User: What surface does this binder cover? The target is an AAA-ATPase-like domain-containing protein from Clostridium, possibly just one domain of it, and the binder is a 66-residue minibinder.

Target: MKVYGNIQPLIELVGTILGDLSNRDLIKMDEKNIKMILLTLLGVDSTYFIKSEDDNNKGYVDIMIKRKIQFKDITKFQWIIELKYIKESDKNTLEKVKEEGLKQLKGYAESKMVKEELGTDNLKKALVIVVGKKDIYTVEL

Starting binder: MTRRERKLAKIVEPRSERVRAVARSQGGTPENRAIAEKVIELALADPVKHRRAIVGERYLEWVDRQ

A model of the two together, with the target as the first chain:
């Protein structure tokens, strides 16, 4: 994923965990729980700094993945990720949510905060949209 | 279990508390704890697959050289 710029293996793990826990009624389907799955998966690894939006930085992109200097020989890309959740009954809004999310993501990529933290060096930008319990769509800028 | 798998399992195991700490940082809810424990379970069950998905093959090659 991070070395070759392919986020799909990570997204597949998210889907596996999301499906297992939601089918067992251990989590509800919402953006917060999807974000937690991503943060905990990324937390297993120490080759990146992982930052996320919280109450102290509202307006910050959902997840930021920053390369560590000591691992620059084995990492290539940095990431910003925006997350959206659409319940199954609203799946007809997918294209509208995608358009709005891409505008947000583009705005974050051009923001002073992201430029100061990541610069523009090998910055990947992804919108991840979960629909219902099992459909995950990924759009890269 | 291969040598690479044993090396990765040792790395994942020391980080289980870091994963739990991430879950607690967002409120320590039963949902956050269930998420953390599932992530740890998968990482320990197949550490090569987990790390390949997150960091990629070049990281695994680096681990082999350590």
């Amino acid at each position: 994923m991070k070395v070759y710029g392919n986020i799909q293996p990570l997204i597949e793990l998210v889907g596996t965990i999301l499906g297992d826990l939601s089918n067992r009624d251990l989590i509800k389907m919402d953006e917060k729980n999807i974000k937690m799955i991503l943060l905990t998966l990324l937390g297993v690894d120490s080759t990146y700094f992982i930052k996320s939006e919280d109450d102290n930085n509202k307006g910050y992109v959902d997840i930021m993945i920053k390369r560590k200097i000591q691992f620059k020989d084995i990492t290539k890309f940095q990431w910003i990720i925006e997350l959206k959740y659409i319940k199954e009954s609203d799946k007809n809004t997918l294209e509208k949510v995608k358009e709005e999310g891409l505008k947000q993501l583009k705005g974050y990529a051009e923001s002073k905060m992201v430029k100061e933290e990541l610069g523009t060096d090998n910055l990947k930008k992804a919108l991840v949209i979960v629909v219902g319990k099992k459909d995950i769509y990924t759009v890269e800028l | 279990m291969t040598r690479r798998e044993r090396k990765l399992a040792k790395i994942v195991e020391p980080r289980s508390e870091r994963v739990r700490a991430v879950a607690r940082s967002q409120g320590g809810t039963p949902e956050n704890r269930a998420i953390a424990e599932k992530v740890i379970e998968l990482a320990l069950a197949d550490p090569v697959k987990h790390r390949r998905a997150i960091v990629g093959e070049r990281y695994l090659e680096w681990v082999d050289r350590q």

Reply: Its four helices cover a largely hydrophobic helical surface, including target L13, I17, L21, M36, T40, L41 and V44, bordered by loops carrying D45, F71 and I74. All structures and binding outcomes here come from computation, not measurement.

User: The first trial is E57D, at a helix 4 residue with no steady target contact. Is binding predicted to be preserved?

Reply: Yes, essentially preserved. The shorter aspartate makes no lasting contact either, which probably explains the indifference. The starting binder remains the best design so far.

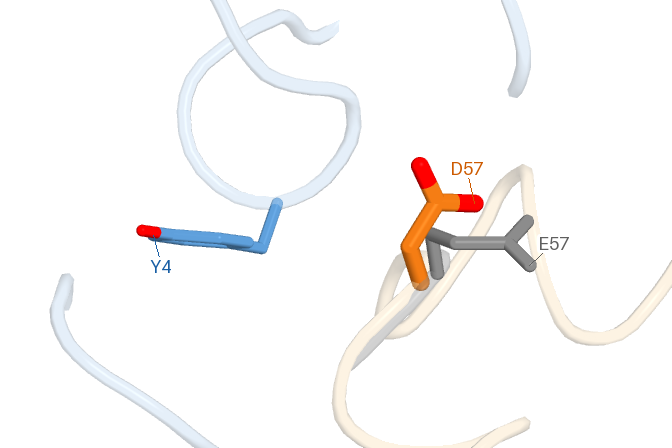
E57D near target Y4, with the old side chain gray, the new one orange and target residues blue. In every panel, a dashed line is a polar contact in that particular model; the text counts only contacts that most of the models share.

User: In helix 3, binder A53 packs against target P9 and L13, and binder I54 against target D45. Does A53R+I54V lose predicted affinity?

Reply: Yes, affinity is lost. Neither new residue holds a steady contact, and the binder shifts. Arginine may crowd alanine's niche, or valine may fall short; the pair doesn't reveal which.

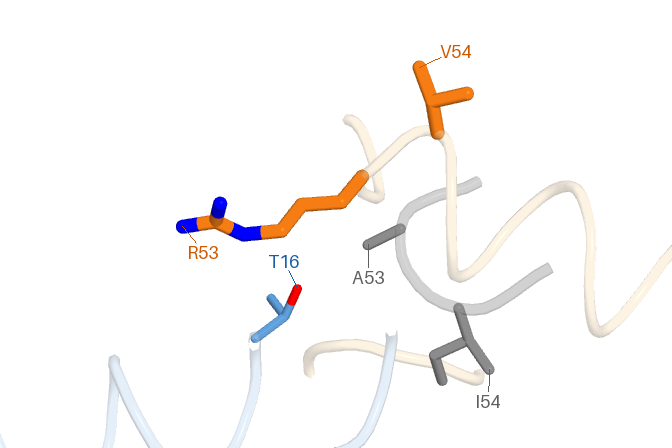
A53R+I54V with target T16, the old binder laid onto the new pose.

User: Also in helix 3, binder H50 touches target V44, and binder V55 touches target D45. Any predicted penalty from H50Q+V55I?

Reply: Yes, a large one. Glutamine moves to target L13, while isoleucine touches target K2 and D45. These contacts don't explain so large a drop, and neither edit can be blamed alone.

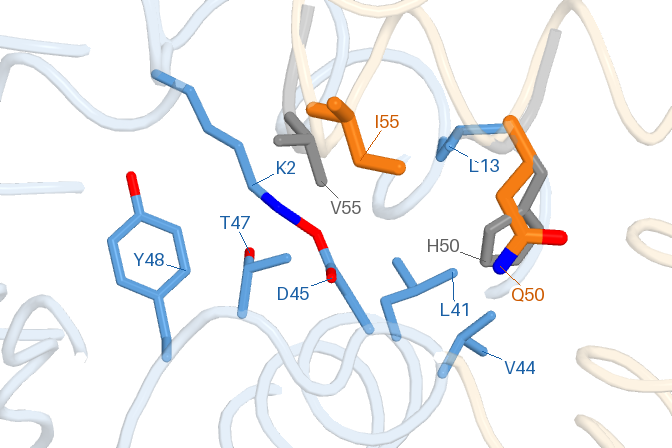
H50Q+V55I among target K2, L13, V44 and D45.

User: Binder Y59, in helix 4, rests on target T47 and I74. How does Y59R affect modelled binding strength?

Reply: It is about the same. Arginine lies against target F71 and I74 and hydrogen-bonds to the backbone of target Y4, perhaps compensating for the lost ring. None of the edits so far is kept.

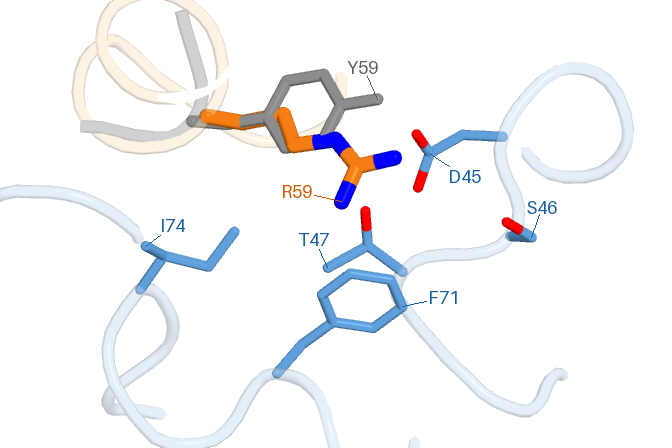
Y59R beside target T47, F71 and I74.

User: Binder V22, in helix 1, contacts target L39 and T40. Characterise the predicted effect of V22F.

Reply: Favourable: binding improves. Phenylalanine keeps both contacts and reaches target M36, probably burying more nonpolar surface. Elsewhere, binder I54 gains target L41, while binder H50 and V55 come off target V44 and D45. The V22F variant becomes the best design so far.

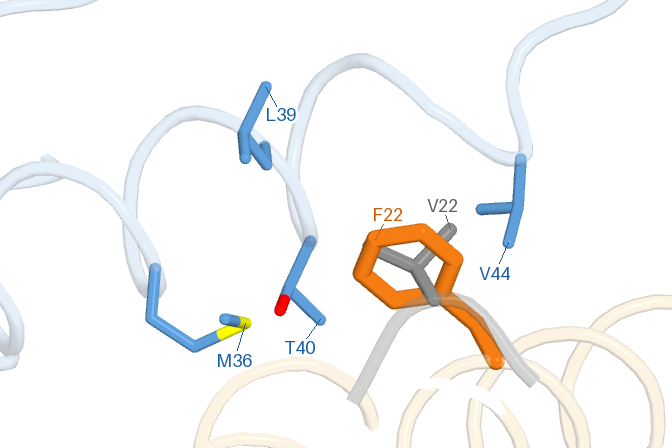
V22F against target M36, L39 and T40.

User: Binder E31, in helix 2, touches target I27 and hydrogen-bonds to target N33 and the K28 backbone. Is predicted binding preserved with E31K?

Reply: No, it's reduced, so the edit is dropped. Lysine makes the same contacts, but binder I35 loses target I27 and binder K38 loses target L21. A positive charge near target K28 may loosen this edge.

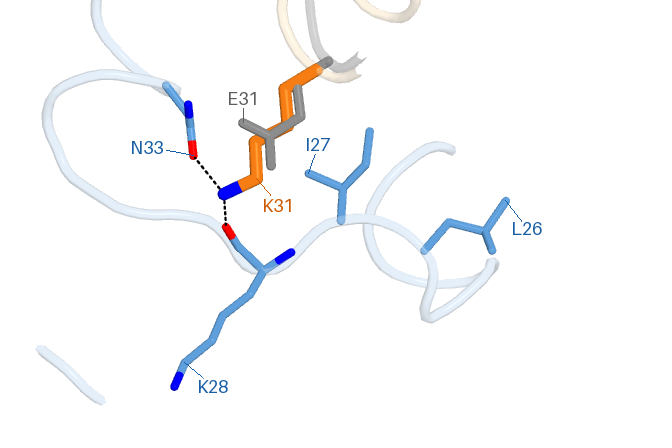
E31K near target I27, K28 and N33.

User: Binder H50 now only grazes target L13 and L41. Does H50F lose computed affinity?

Reply: No, affinity is preserved. Phenylalanine settles against target L13, L41 and V44, but binder E31 loses its hydrogen bond to target N33, possibly offsetting the gain. The best design so far is unchanged.

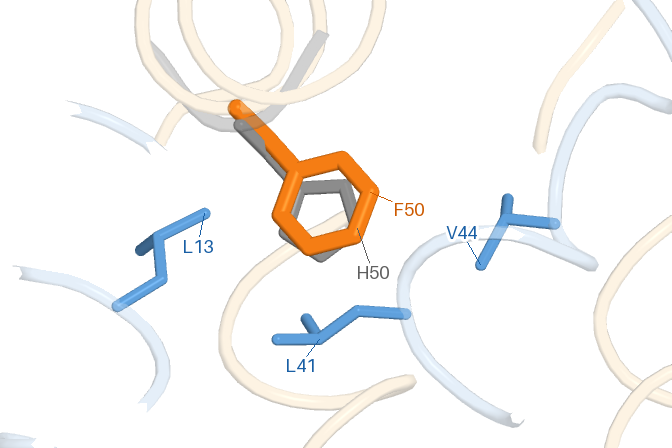
H50F beside target L13, L41 and V44.

User: Binder V19, in helix 1, sits on target V44, and binder I54 on target L41 and D45. Any modelled penalty from V19T+I54K?

Reply: Yes, a heavy one. Threonine only brushes target T40 and V44, lysine finds no steady partner, and the binder shifts. Both edits put polar groups where hydrophobic packing was, so either could be responsible.

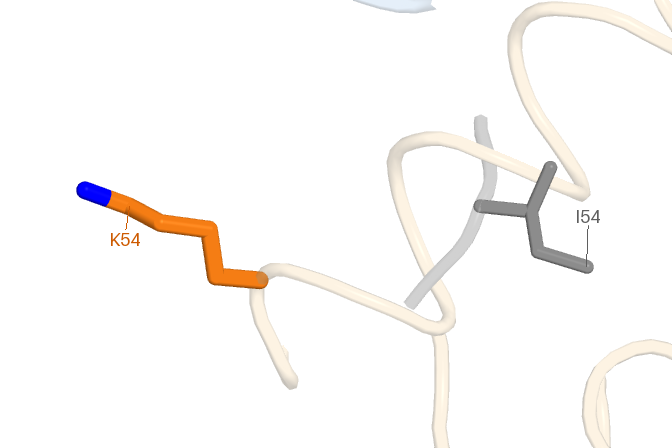
I54K, with the old binder laid onto the new pose and no target residue close enough to draw.

User: In helix 3, binder R51 now forms a salt bridge with target D45, and binder A53 touches target P9. What does R51K+A53N do to predicted binding strength?

Reply: It falls sharply, and the binder cannot be placed reliably, so there are no new contacts to interpret. Both pairs that enlarge A53 fare badly, hinting at limited room, though neither isolates that edit.

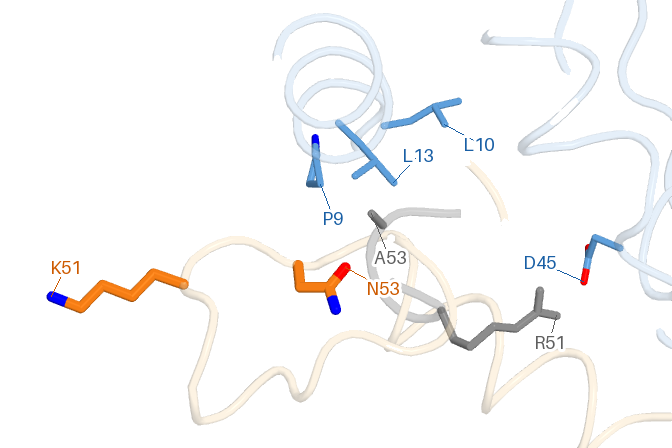
R51K+A53N laid onto the earlier design's pose, near target P9, L10, L13 and D45.

User: Binder H50 still grazes target L13 and L41, and binder V55 now touches target T47. Characterise the computed effect of H50F+V55Y.

Reply: Favourable: binding improves. Phenylalanine again covers target L13, L41 and V44. Tyrosine packs against target D45, T47 and Y48 and hydrogen-bonds to the backbone of target L42, V44 and D45. Binder I54 also gains target L13 and L42. Since H50F alone is neutral, V55Y appears to drive the gain, possibly with its help. Both join V22F in the best design so far.

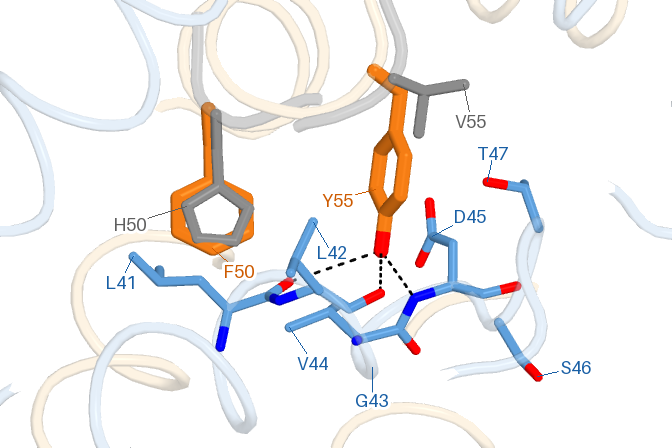
H50F+V55Y along target residues L41 to T47.

User: Binder Y55 has those loop contacts, while binder E61, in helix 4, has no steady partner. Is predicted binding preserved with Y55T+E61M?

Reply: No, it's reduced. Threonine hydrogen-bonds to target D45 and touches target T47, but loses target Y48 and the backbone bonds. Methionine finds no steady contact. The missing ring is the likelier cause, though the edits aren't separated.

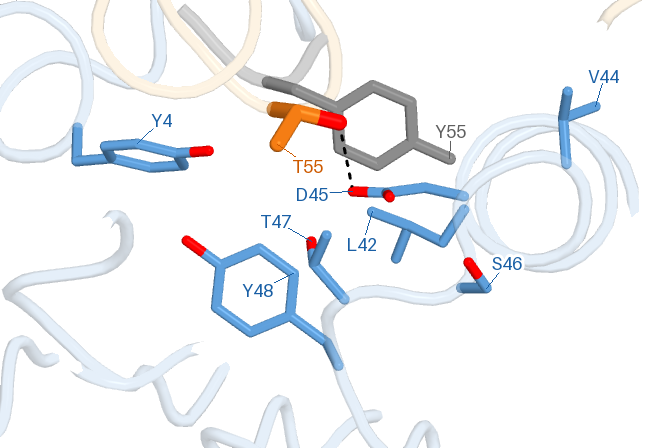
Y55T beside target D45, T47 and Y48.

User: Binder W62, in helix 4, lies on target F71 and I74. Does W62K lose modelled affinity?

Reply: Yes, a great deal. Lysine only skims target D73 and I74, and binder R51 loses its salt bridge to target D45. A flexible, charged chain probably cannot replace a broad ring on this hydrophobic patch.

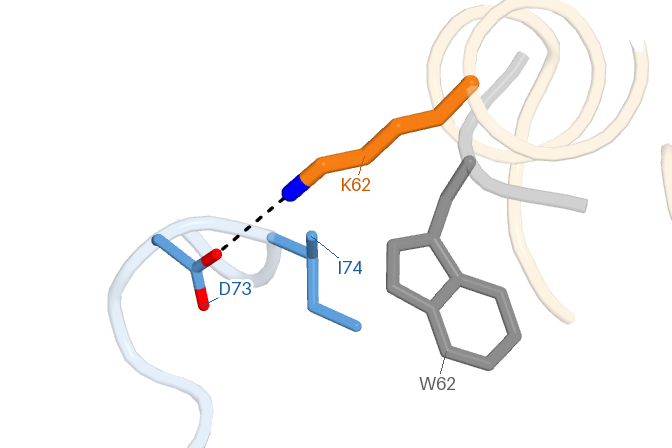
W62K near target D73 and I74, the old binder laid onto the new pose.

User: Binder A34, in helix 2, hardly reaches target L21 and L26, while binder I54 nestles among target L10, L13, L41 and L42. Any predicted penalty from A34V+I54K?

Reply: Yes, a severe one. Valine packs against both its leucines. Lysine touches target L41 and L42 and hydrogen-bonds to their backbones, but loses L10 and L13. Both pairs containing I54K do very badly, suggesting that charge suits this pocket poorly, although the partner edits may contribute.

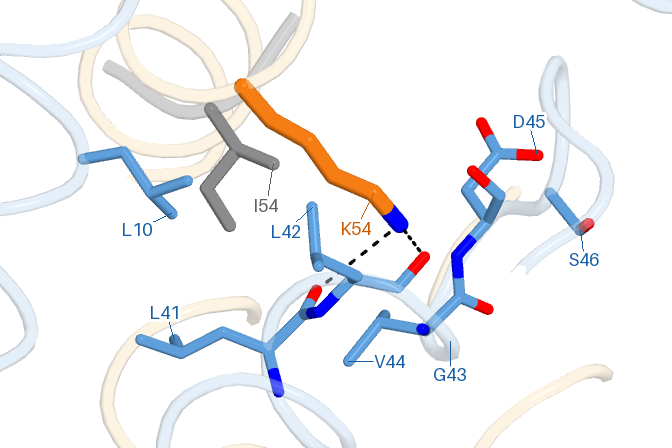
I54K among target L10, L41 and L42.

User: Binder R51 lies against target D45, forming their salt bridge. Identify the impact of R51F on predicted binding strength.

Reply: Binding strength increases. Phenylalanine gives up the salt bridge and packs against target V44, while binder Y55 loses its bond to that residue's backbone. Covering nonpolar surface may be worth more here than an ion pair competing with water. R51F joins the best design so far.

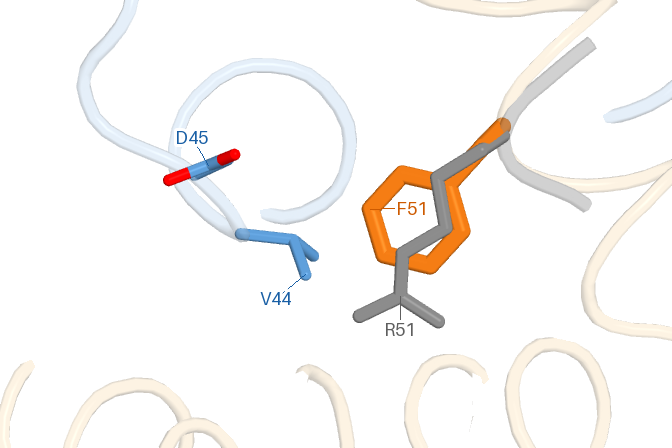
R51F beside target V44 and D45.

User: Binder Y55 now touches target D45 and Y48 and hydrogen-bonds to the backbone of target L42 and D45. Characterise the modelled effect of Y55F.

Reply: Neutral: binding is about the same. Phenylalanine keeps the packing without the hydrogen bonds, suggesting that the ring matters more than the hydroxyl. Tyrosine stays.

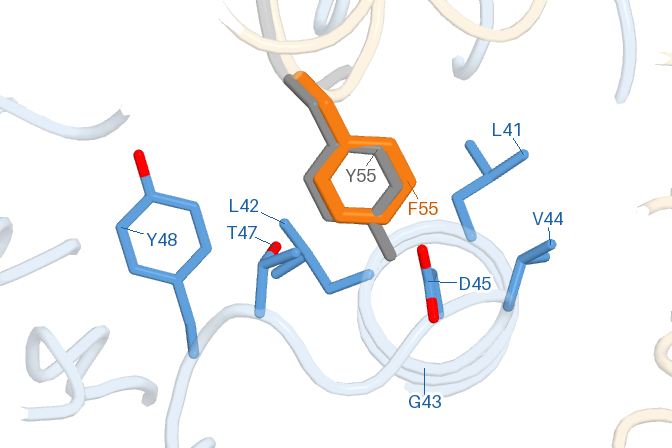
Y55F near target L42, D45 and Y48.

User: Binder I54 now contacts target L13, L41 and L42. Is predicted binding preserved with I54W?

Reply: No, it's greatly reduced. Tryptophan touches target L10 and L42 but loses L13 and L41, and the backbone hydrogen bond between binder A53 and target L10 disappears. The pocket seems to require the right shape as well as hydrophobicity.

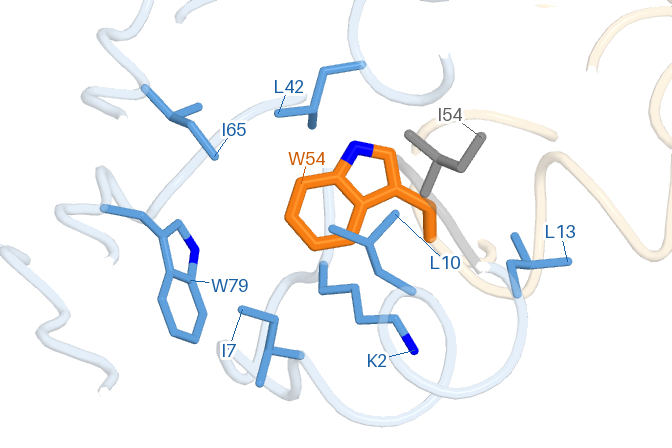
I54W among target L10, L13 and L42.

User: Binder K38, in helix 2, lies along target I17, D20 and L21, salt-bridging to D20 but close to the like-charged target R24. Does K38L lose computed affinity?

Reply: No, affinity is preserved. Leucine packs against the same three residues, and losing the attraction to D20 may be balanced by losing the repulsion from R24. Lysine stays.

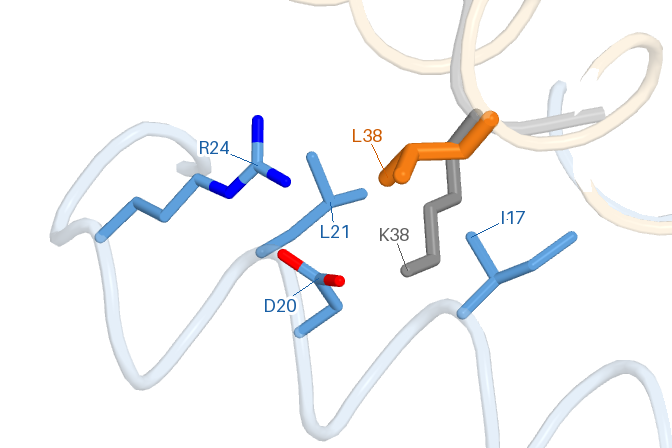
K38L beside target I17, D20, L21 and R24.

User: Binder Q26, in helix 1, touches target M36, and binder K38 has the contacts just described. Any predicted penalty from Q26I+K38Y?

Reply: Yes, a penalty. Isoleucine still touches target M36, and tyrosine keeps lysine's packing while hydrogen-bonding to target D20. However, binder F22 loses target M36 and T40, and binder I54 loses target L42. That disturbed packing may explain the drop, but neither edit is isolated.

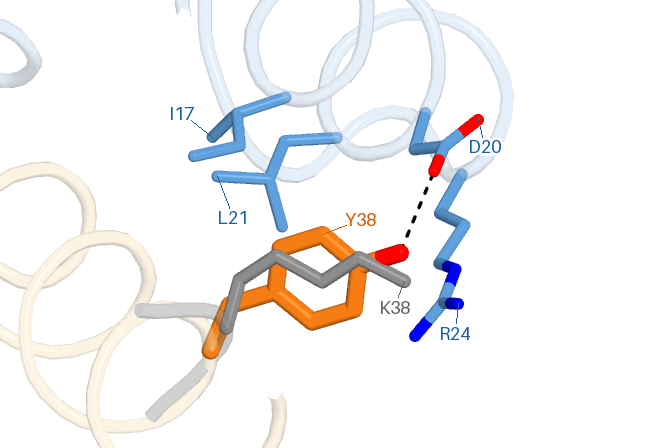
K38Y beside target I17, D20, L21 and R24.

User: Which design is best overall?

Reply: The one carrying V22F+H50F+R51F+V55Y. Its predicted binding is far better than the starting binder's, and its interface is modelled with confidence.

Final binder: MTRRERKLAKIVEPRSERVRAFARSQGGTPENRAIAEKVIELALADPVKFFRAIYGERYLEWVDRQ

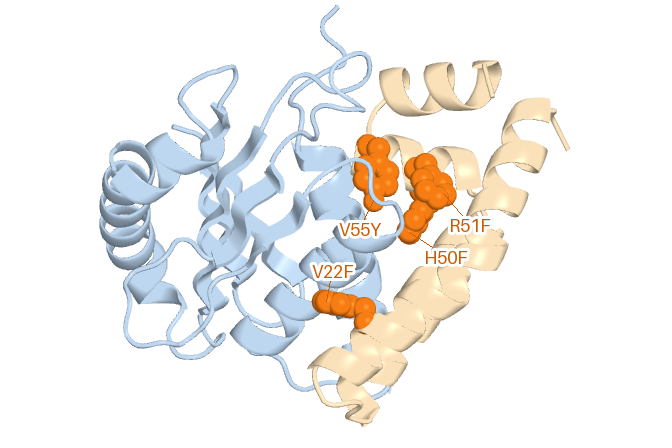
The final complex, with the target pale blue, the binder pale orange and side chains that differ from the start as orange spheres.

User: What does this target want from a binder?

Reply: The predictions favour well-fitted hydrophobic packing. That means aromatic rings at binder position 22 over target M36, L39 and T40, at 51 over target V44, and at 55 against target D45 and Y48. They favour keeping binder I54 in the leucine pocket and binder W62 on target F71 and I74. Binder I35, V39 and L42 supply further packing, though no trial tests them. Binder F50 fits but brings no gain alone, and positions 38, 57 and 59 each tolerate at least one alternative.

The predictions disfavour lysine at binder positions 31 and 62, and tryptophan at 54. On the weaker evidence of paired edits, they also argue against charge at 54, larger residues at 53 and a small polar residue at 55.